Editing a minibinder against a tRNA-guanine transglycosylase

The starting design is a 63-residue minibinder that sits against its target mainly through its third helix, helped by the fourth. The target is tRNA-guanine(15) transglycosylase from the TACK group, possibly just one domain of it.

Target sequence: MEKFVKLQQSLDALFGRGTSKFLPKDLDIELSRKTGRIRTVSHKGKLLCTLRINGSLAISINFAQTLLQSKTFKENCIEVNKDAAPFVMEGRSVFCKHVTWCGKNVKVSSDTPVLFENQVIAVGKAILSSKMISDLNLGVAIKVRDSLKSRKEKIVV

Starting binder: DEKELEKAFKEGDEERAKRVLERMARKAKSLYALATFAYRLDLKYGGKVDYDFARNVIFSVNQ

Computed backbone of the complex, before any changes:
Amino acid sequence: MEKFVKLQQSLDALFGRGTSKFLPKDLDIELSRKTGRIRTVSHKGKLLCTLRINGSLAISINFAQTLLQSKTFKENCIEVNKDAAPFVMEGRSVFCKHVTWCGKNVKVSSDTPVLFENQVIAVGKAILSSKMISDLNLGVAIKVRDSLKSRKEKIVV
Amino acid sequence: DEKELEKAFKEGDEERAKRVLERMARKAKSLYALATFAYRLDLKYGGKVDYDFARNVIFSVNQ
Repeated sequence: MEKFVKLQQSLDALFGRGTSKFLPKDLDIELSRKTGRIRTVSHKGKLLCTLRINGSLAISINFAQTLLQSKTFKENCIEVNKDAAPFVMEGRSVFCKHVTWCGKNVKVSSDTPVLFENQVIAVGKAILSSKMISDLNLGVAIKVRDSLKSRKEKIVV
Repeated sequence: DEKELEKAFKEGDEERAKRVLERMARKAKSLYALATFAYRLDLKYGGKVDYDFARNVIFSVNQ
């Protein structure tokens, strides 16, 4: 299962060792014919992630919730306050002032789940790194790509 | 560069690995693909040059 091992290694490299242990079995892994890299990963007809051209993985809300079982994966996430959560659920950006906790592995352009009360409410792209979010109290921290109220797929608990 | 980096991982040559990684990181449009490649080299050879070393080098190159 070369494709499955390749996916495991990508997850662990990008999100931390041990992240891939929560990966479900029985995956549909589609490779790009042009590059030979992973293009999409699905589980029983539901998209889990896609490969971006830059080599990062764009993860779904459901997949992020599953991976959150990993303490290491949580270090790639941020948490927001109660006041921001409803707007983030609708797809609005997360500002630095709304962040109550930021994982140490958040990097510029990384795929970053947004948490509220231990639930993934959105996923998006980090505009700032963990250090910059912590040091700055100004500007956009995460640009949301998908959120609970605007998503095409529902969260599976 | 990928072949040269692999040789550095295989031989445990930290100085060579650092120089090659810095060169690759400066040219890369994305550091994520480079990081994944380095992770796979660590899994393959498991020597003195490892992913923790490589990650620190990669992500210290001017942001």

The binder's Y39, R40, L43 and Y51 line a target helix carrying Q9 and A13, while its D42 forms a salt bridge with target R17. Binder Y32 lies among target L14, G55, S56 and S109. Binder S30 hydrogen-bonds to the backbone of target N54, and binder F59 rests against target K107.

All structures and binding outcomes here come from computer models of the complex, not from measurements. Each mutant is built on and compared with the reference, the best design so far. Edits always name binder residues.

What does Y51F do? This helix 4 tyrosine rests on target A13 and hydrogen-bonds to its backbone.

Prediction: The edit is tolerated, ranking about the same, and the reference stays. F51 keeps the contact with A13 but loses the bond, while other contacts shift, including a new hydrogen bond from binder Y39 to target D12. The hydroxyl appears dispensable.

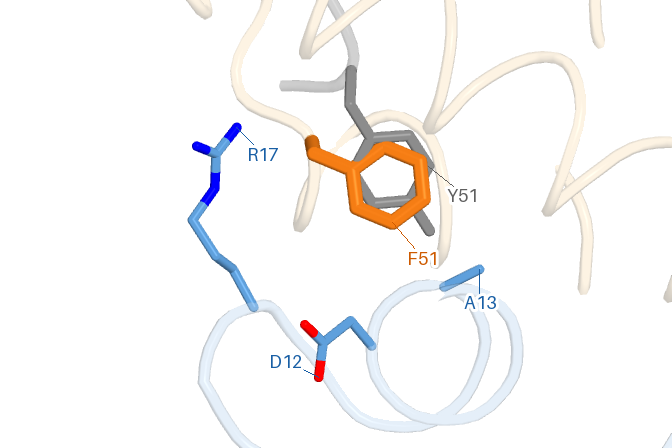
Y51F with target D12, A13 and R17, showing the old side chain in gray, the new one in orange and target residues in blue. These views use one predicted model apiece and draw its polar contacts as dashes; the text goes by what most predictions agree on, which may be fewer bonds.

What about T36I, in helix 3? The threonine only grazes target S10, A13 and L14.

Prediction: Computed binding goes up, and this mutant becomes the reference. I36 settles against S10, although binder Y32 loses its hydrogen bond to the backbone of target V108. The larger, nonpolar side chain probably fills space that threonine leaves open.

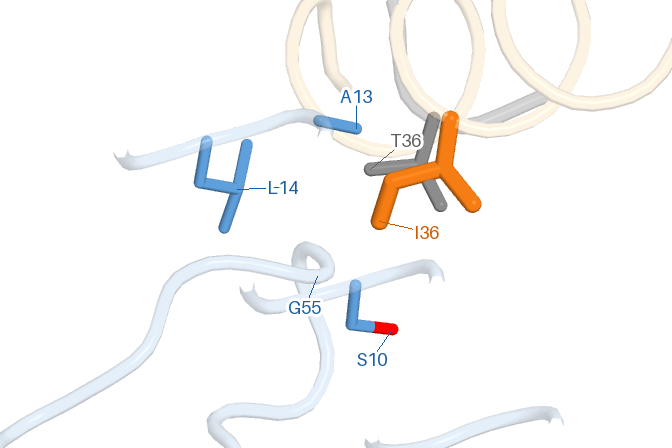
T36I with target S10, A13, L14 and G55.

How do Y32K and Y51F fare together? Y32, in helix 3, now contacts target L14, N54, G55 and S56 and hydrogen-bonds to the S109 backbone. Y51 still holds target A13.

Prediction: The pair ranks far worse and is dropped. The model cannot place the binder reliably. Since Y51F alone was tolerated earlier, suspicion falls on the lysine, which puts a flexible, charged chain where a ring lay against L14.

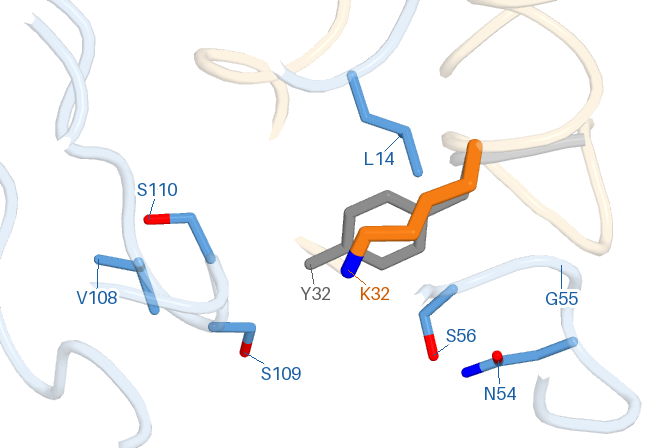
Y32K with target L14, N54, G55, S56 and V108 to S110.

What happens with Y51L? Leucine replaces the tyrosine that covers target A13 and bonds to its backbone.

Prediction: The calculation disfavors it, and Y51 stays. The binding pose is uncertain, so new contacts cannot be read. Phenylalanine was tolerated without that bond, which suggests that the flat aromatic ring is what leucine lacks.

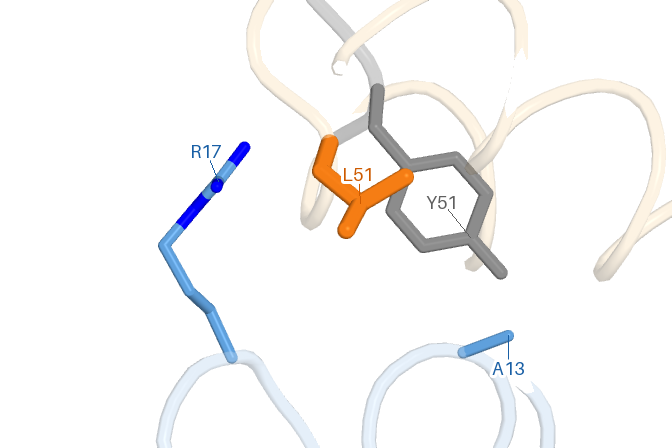
Y51L with target A13 and R17.

How does Y39W compare? This helix 3 tyrosine lies along target Q9, D12 and A13.

Prediction: Tryptophan is predicted to be very damaging and is not kept. No dependable pose emerges. The bulkier double ring may not fit against the target helix, though that remains a guess.

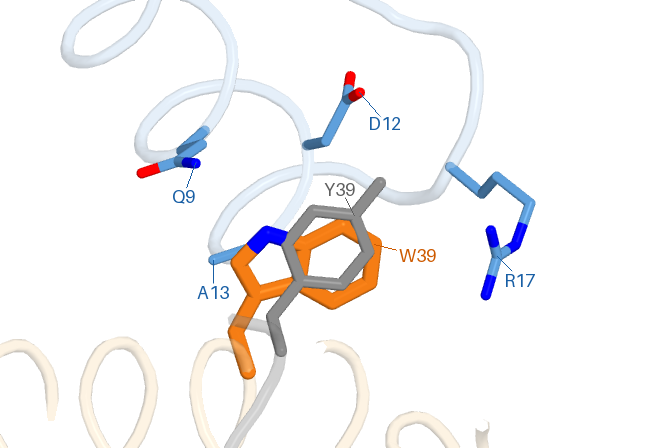
Y39W with target Q9, D12, A13 and R17.

What does Y32F do? It removes the hydroxyl from the tyrosine that meets target L14, N54, G55 and S56 and bonds to the S109 backbone.

Prediction: Computed binding goes up sharply, making this the new reference. F32 nestles against L14, S56, S109 and S110 without the hydrogen bond. Burying a hydroxyl means stripping away its water, so a plain ring may sit more comfortably here.

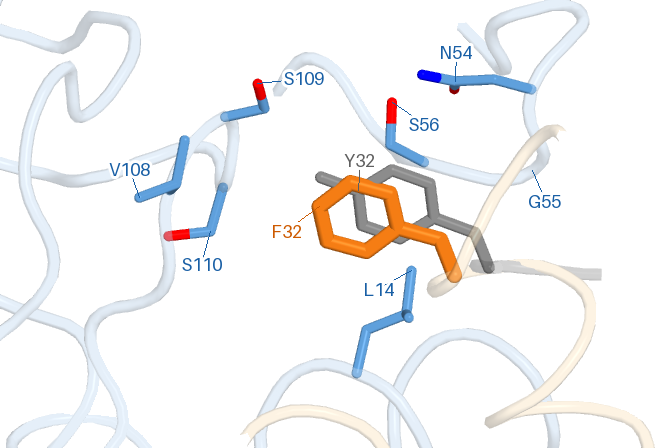
Y32F with target L14, N54, G55, S56 and V108 to S110.

What if F32Y is combined with N62L? F32 contacts target L14, S56, S109 and S110, while N62, in helix 4, has no lasting contact with the target.

Prediction: The mutant ranks far worse, and neither edit is kept. Y32 contacts L14 and G55, and L62 only brushes target V108 and S109. Binder I36 loses target L14, and a salt bridge from binder D50 to target R17 disappears. The result fits the earlier preference for phenylalanine, though N62L may contribute.

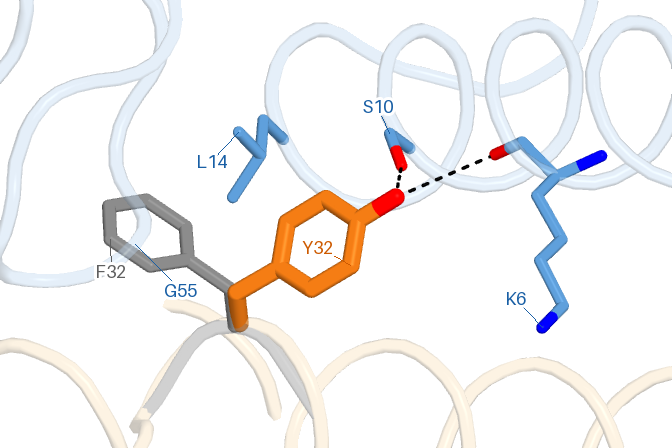
F32Y with target K6, S10, L14 and G55, the old binder laid onto the new pose.

How do A33E and R55K fare? A33, in helix 3, lightly touches target N54, and R55, in helix 4, skims target A13 and N105.

Prediction: The calculation favors the pair, which becomes the reference. E33 forms a salt bridge with target R37 and contacts G55, while K55 lies against target K107. Binder F32 gains contact with N54 as S30 loosens there, and the bridge from binder D50 to target R17 is lost. The new charge pair is a plausible reason, but neither edit is tested alone.

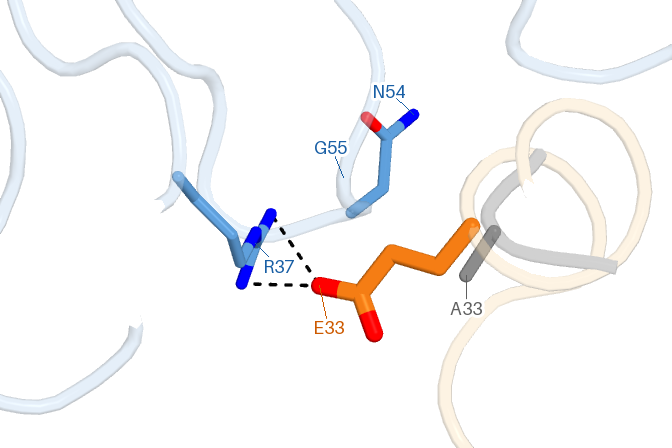
A33E with target R37, N54 and G55.

What about A35E? This helix 3 alanine makes only faint contact with target A13.

Prediction: Computed binding goes down steeply, so A35 stays. E35 does form a salt bridge with target K107, but binder E33 loses its close packing with target R37 and G55. A long, charged side chain may crowd this spot and shift the helix, costing more than the bridge returns.

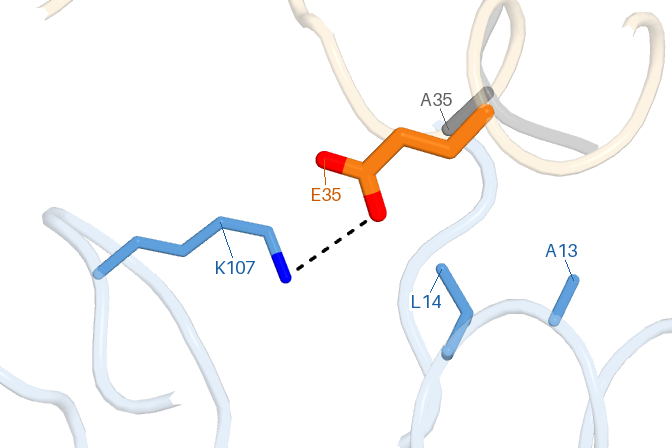
A35E with target A13, L14 and K107.

What does R40F do? This helix 3 arginine hydrogen-bonds to target Q9.

Prediction: It is strongly disfavored and set aside. F40 rests against Q9 but cannot hydrogen-bond to it. Nonpolar contact seems a poor replacement for a polar partner to the glutamine.

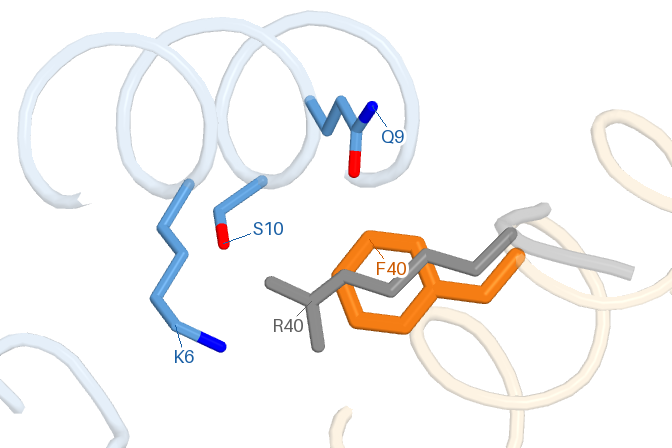
R40F with target K6, Q9 and S10.

How do F32T and Y51M compare with the reference? F32 sits among target L14, N54, S56, S109 and S110, and Y51 contacts and bonds to target A13.

Prediction: Together they rank far worse and are discarded. The model finds no trustworthy placement. Losing both aromatic rings probably removes much of the packing, but the blame cannot be divided.

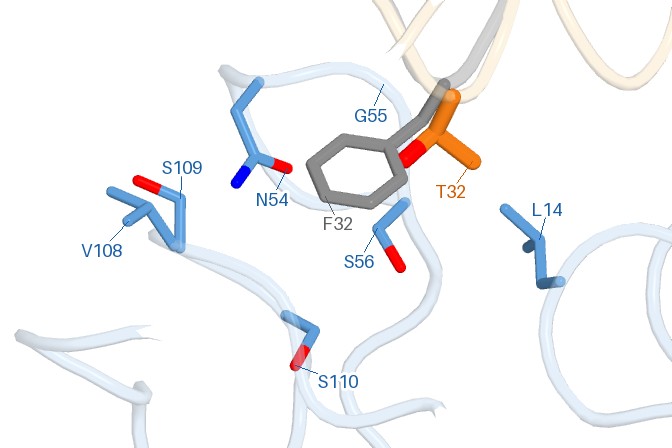
F32T with target L14, N54, G55, S56 and V108 to S110, the mutant laid onto the earlier design's pose.

What happens with F32L plus L43M? F32 occupies the site beside target L14 and S110, and L43, farther along helix 3, leans on target Q9.

Prediction: The combination is predicted to be highly damaging, and the reference stands. Both new side chains are hydrophobic, yet the pose is uncertain. Shape may matter as well as greasiness, although either edit could be responsible.

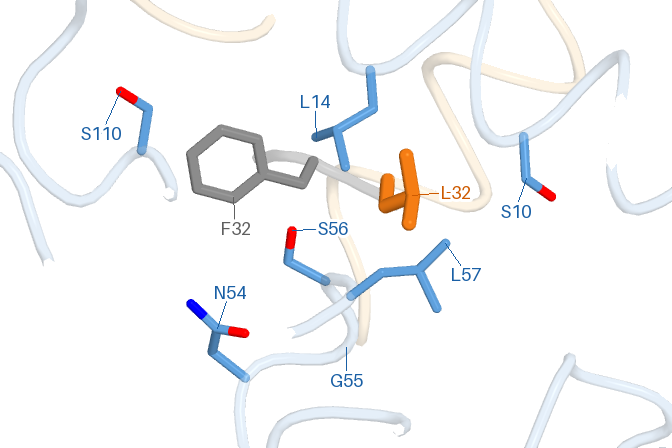
F32L with target S10, L14, N54 to L57 and S110.

What about F32Q alone? Glutamine replaces the ring that spans target L14, N54, S56, S109 and S110.

Prediction: It ranks far worse, so F32 remains. Q32 keeps L14 and S56 but loses the rest, and binder E33 no longer packs against target R37. A narrow polar chain apparently cannot fill the site as the ring does.

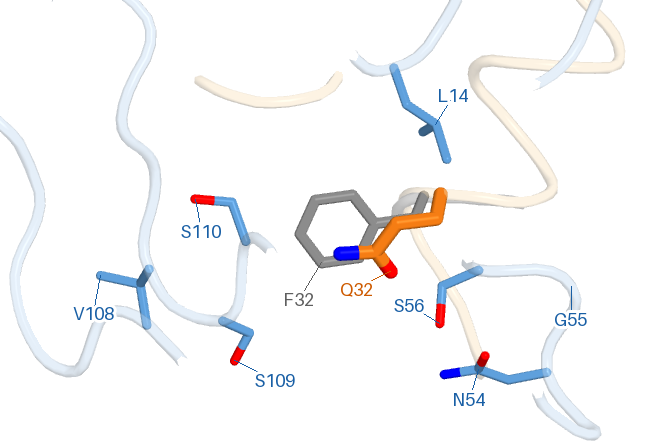
F32Q with target L14, N54, G55, S56 and V108 to S110.

How do Y39F and R40F fare together? Y39 runs along target Q9, D12, A13 and R17, and R40 bonds to Q9.

Prediction: Computed binding falls a long way, and both edits are dropped. The binder's position is unresolved. R40F alone already causes a large loss, so this says little about Y39F.

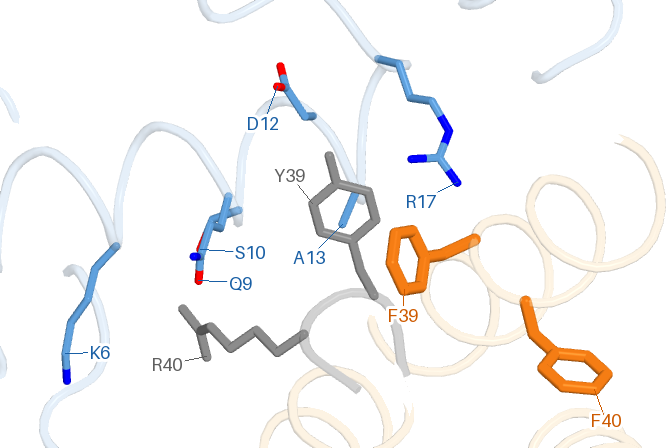
Y39F and R40F with target K6, Q9, S10, D12, A13 and R17, the mutant laid onto the earlier design's pose.

What does R40K do? It keeps the positive charge of the arginine that bonds to target Q9.

Prediction: The calculation strongly disfavors lysine, and R40 stays. K40 hardly reaches Q9, and binder I36 loses contact with target S10. Charge alone seems insufficient, pointing to the reach and bonding geometry of arginine's guanidinium group.

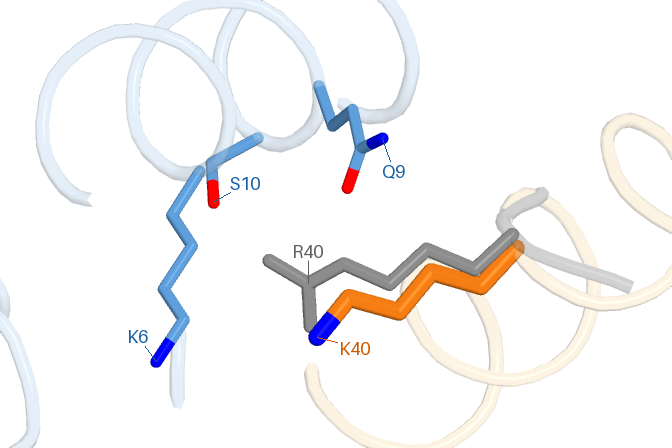
R40K with target K6, Q9 and S10.

And R40T? A short polar residue replaces the arginine bonded to target Q9.

Prediction: This mutant ranks far worse and is not adopted. T40 makes only glancing contact with Q9, and binder E33 loses packing against target R37. Threonine is probably too short to make the hydrogen bond, which phenylalanine and lysine also lose.

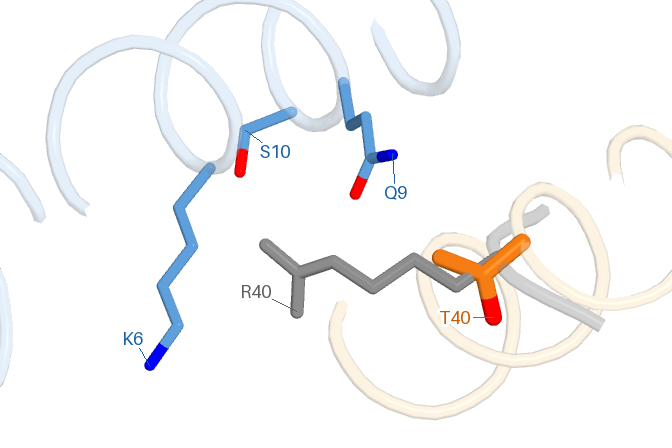
R40T with target K6, Q9 and S10.

The best design overall carries Y32F, A33E, T36I and R55K. Its computed binding is far better than the start's, and its interface is modelled with confidence.

Final binder: DEKELEKAFKEGDEERAKRVLERMARKAKSLFELAIFAYRLDLKYGGKVDYDFAKNVIFSVNQ

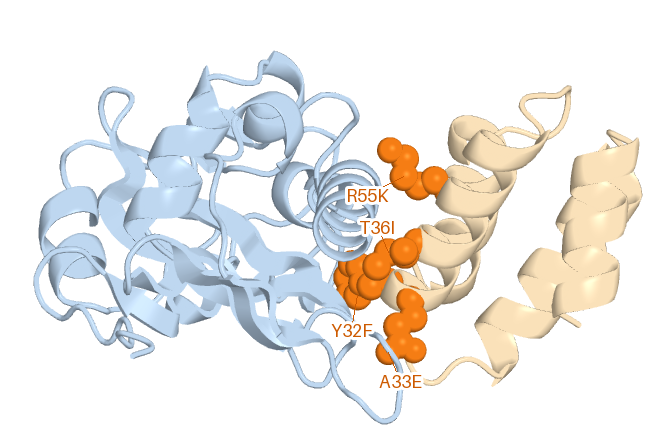
The whole final complex, with the target pale blue, the binder pale orange and side chains that differ from the start as orange spheres.

So what does this target want? The predictions favor a binder helix with phenylalanine at 32, filling the site among target L14, S56, S109 and S110, and isoleucine at 36 against target S10, A13 and L14. They also favor tyrosine at 39 along the target helix, arginine at 40 bonded to target Q9, and an aromatic ring at 51 over target A13.

Around that core, binder E33 and K55 are favored as a pair, meeting target R37 and K107. Binder S30, D42, L43 and F59 also make contacts, but none is tested alone.

The predictions argue against tyrosine or glutamine at 32, glutamate at 35, tryptophan at 39, leucine at 51, and phenylalanine, lysine or threonine at 40. On this surface, a side chain's fit appears to count for more than simply adding a hydrogen bond or salt bridge.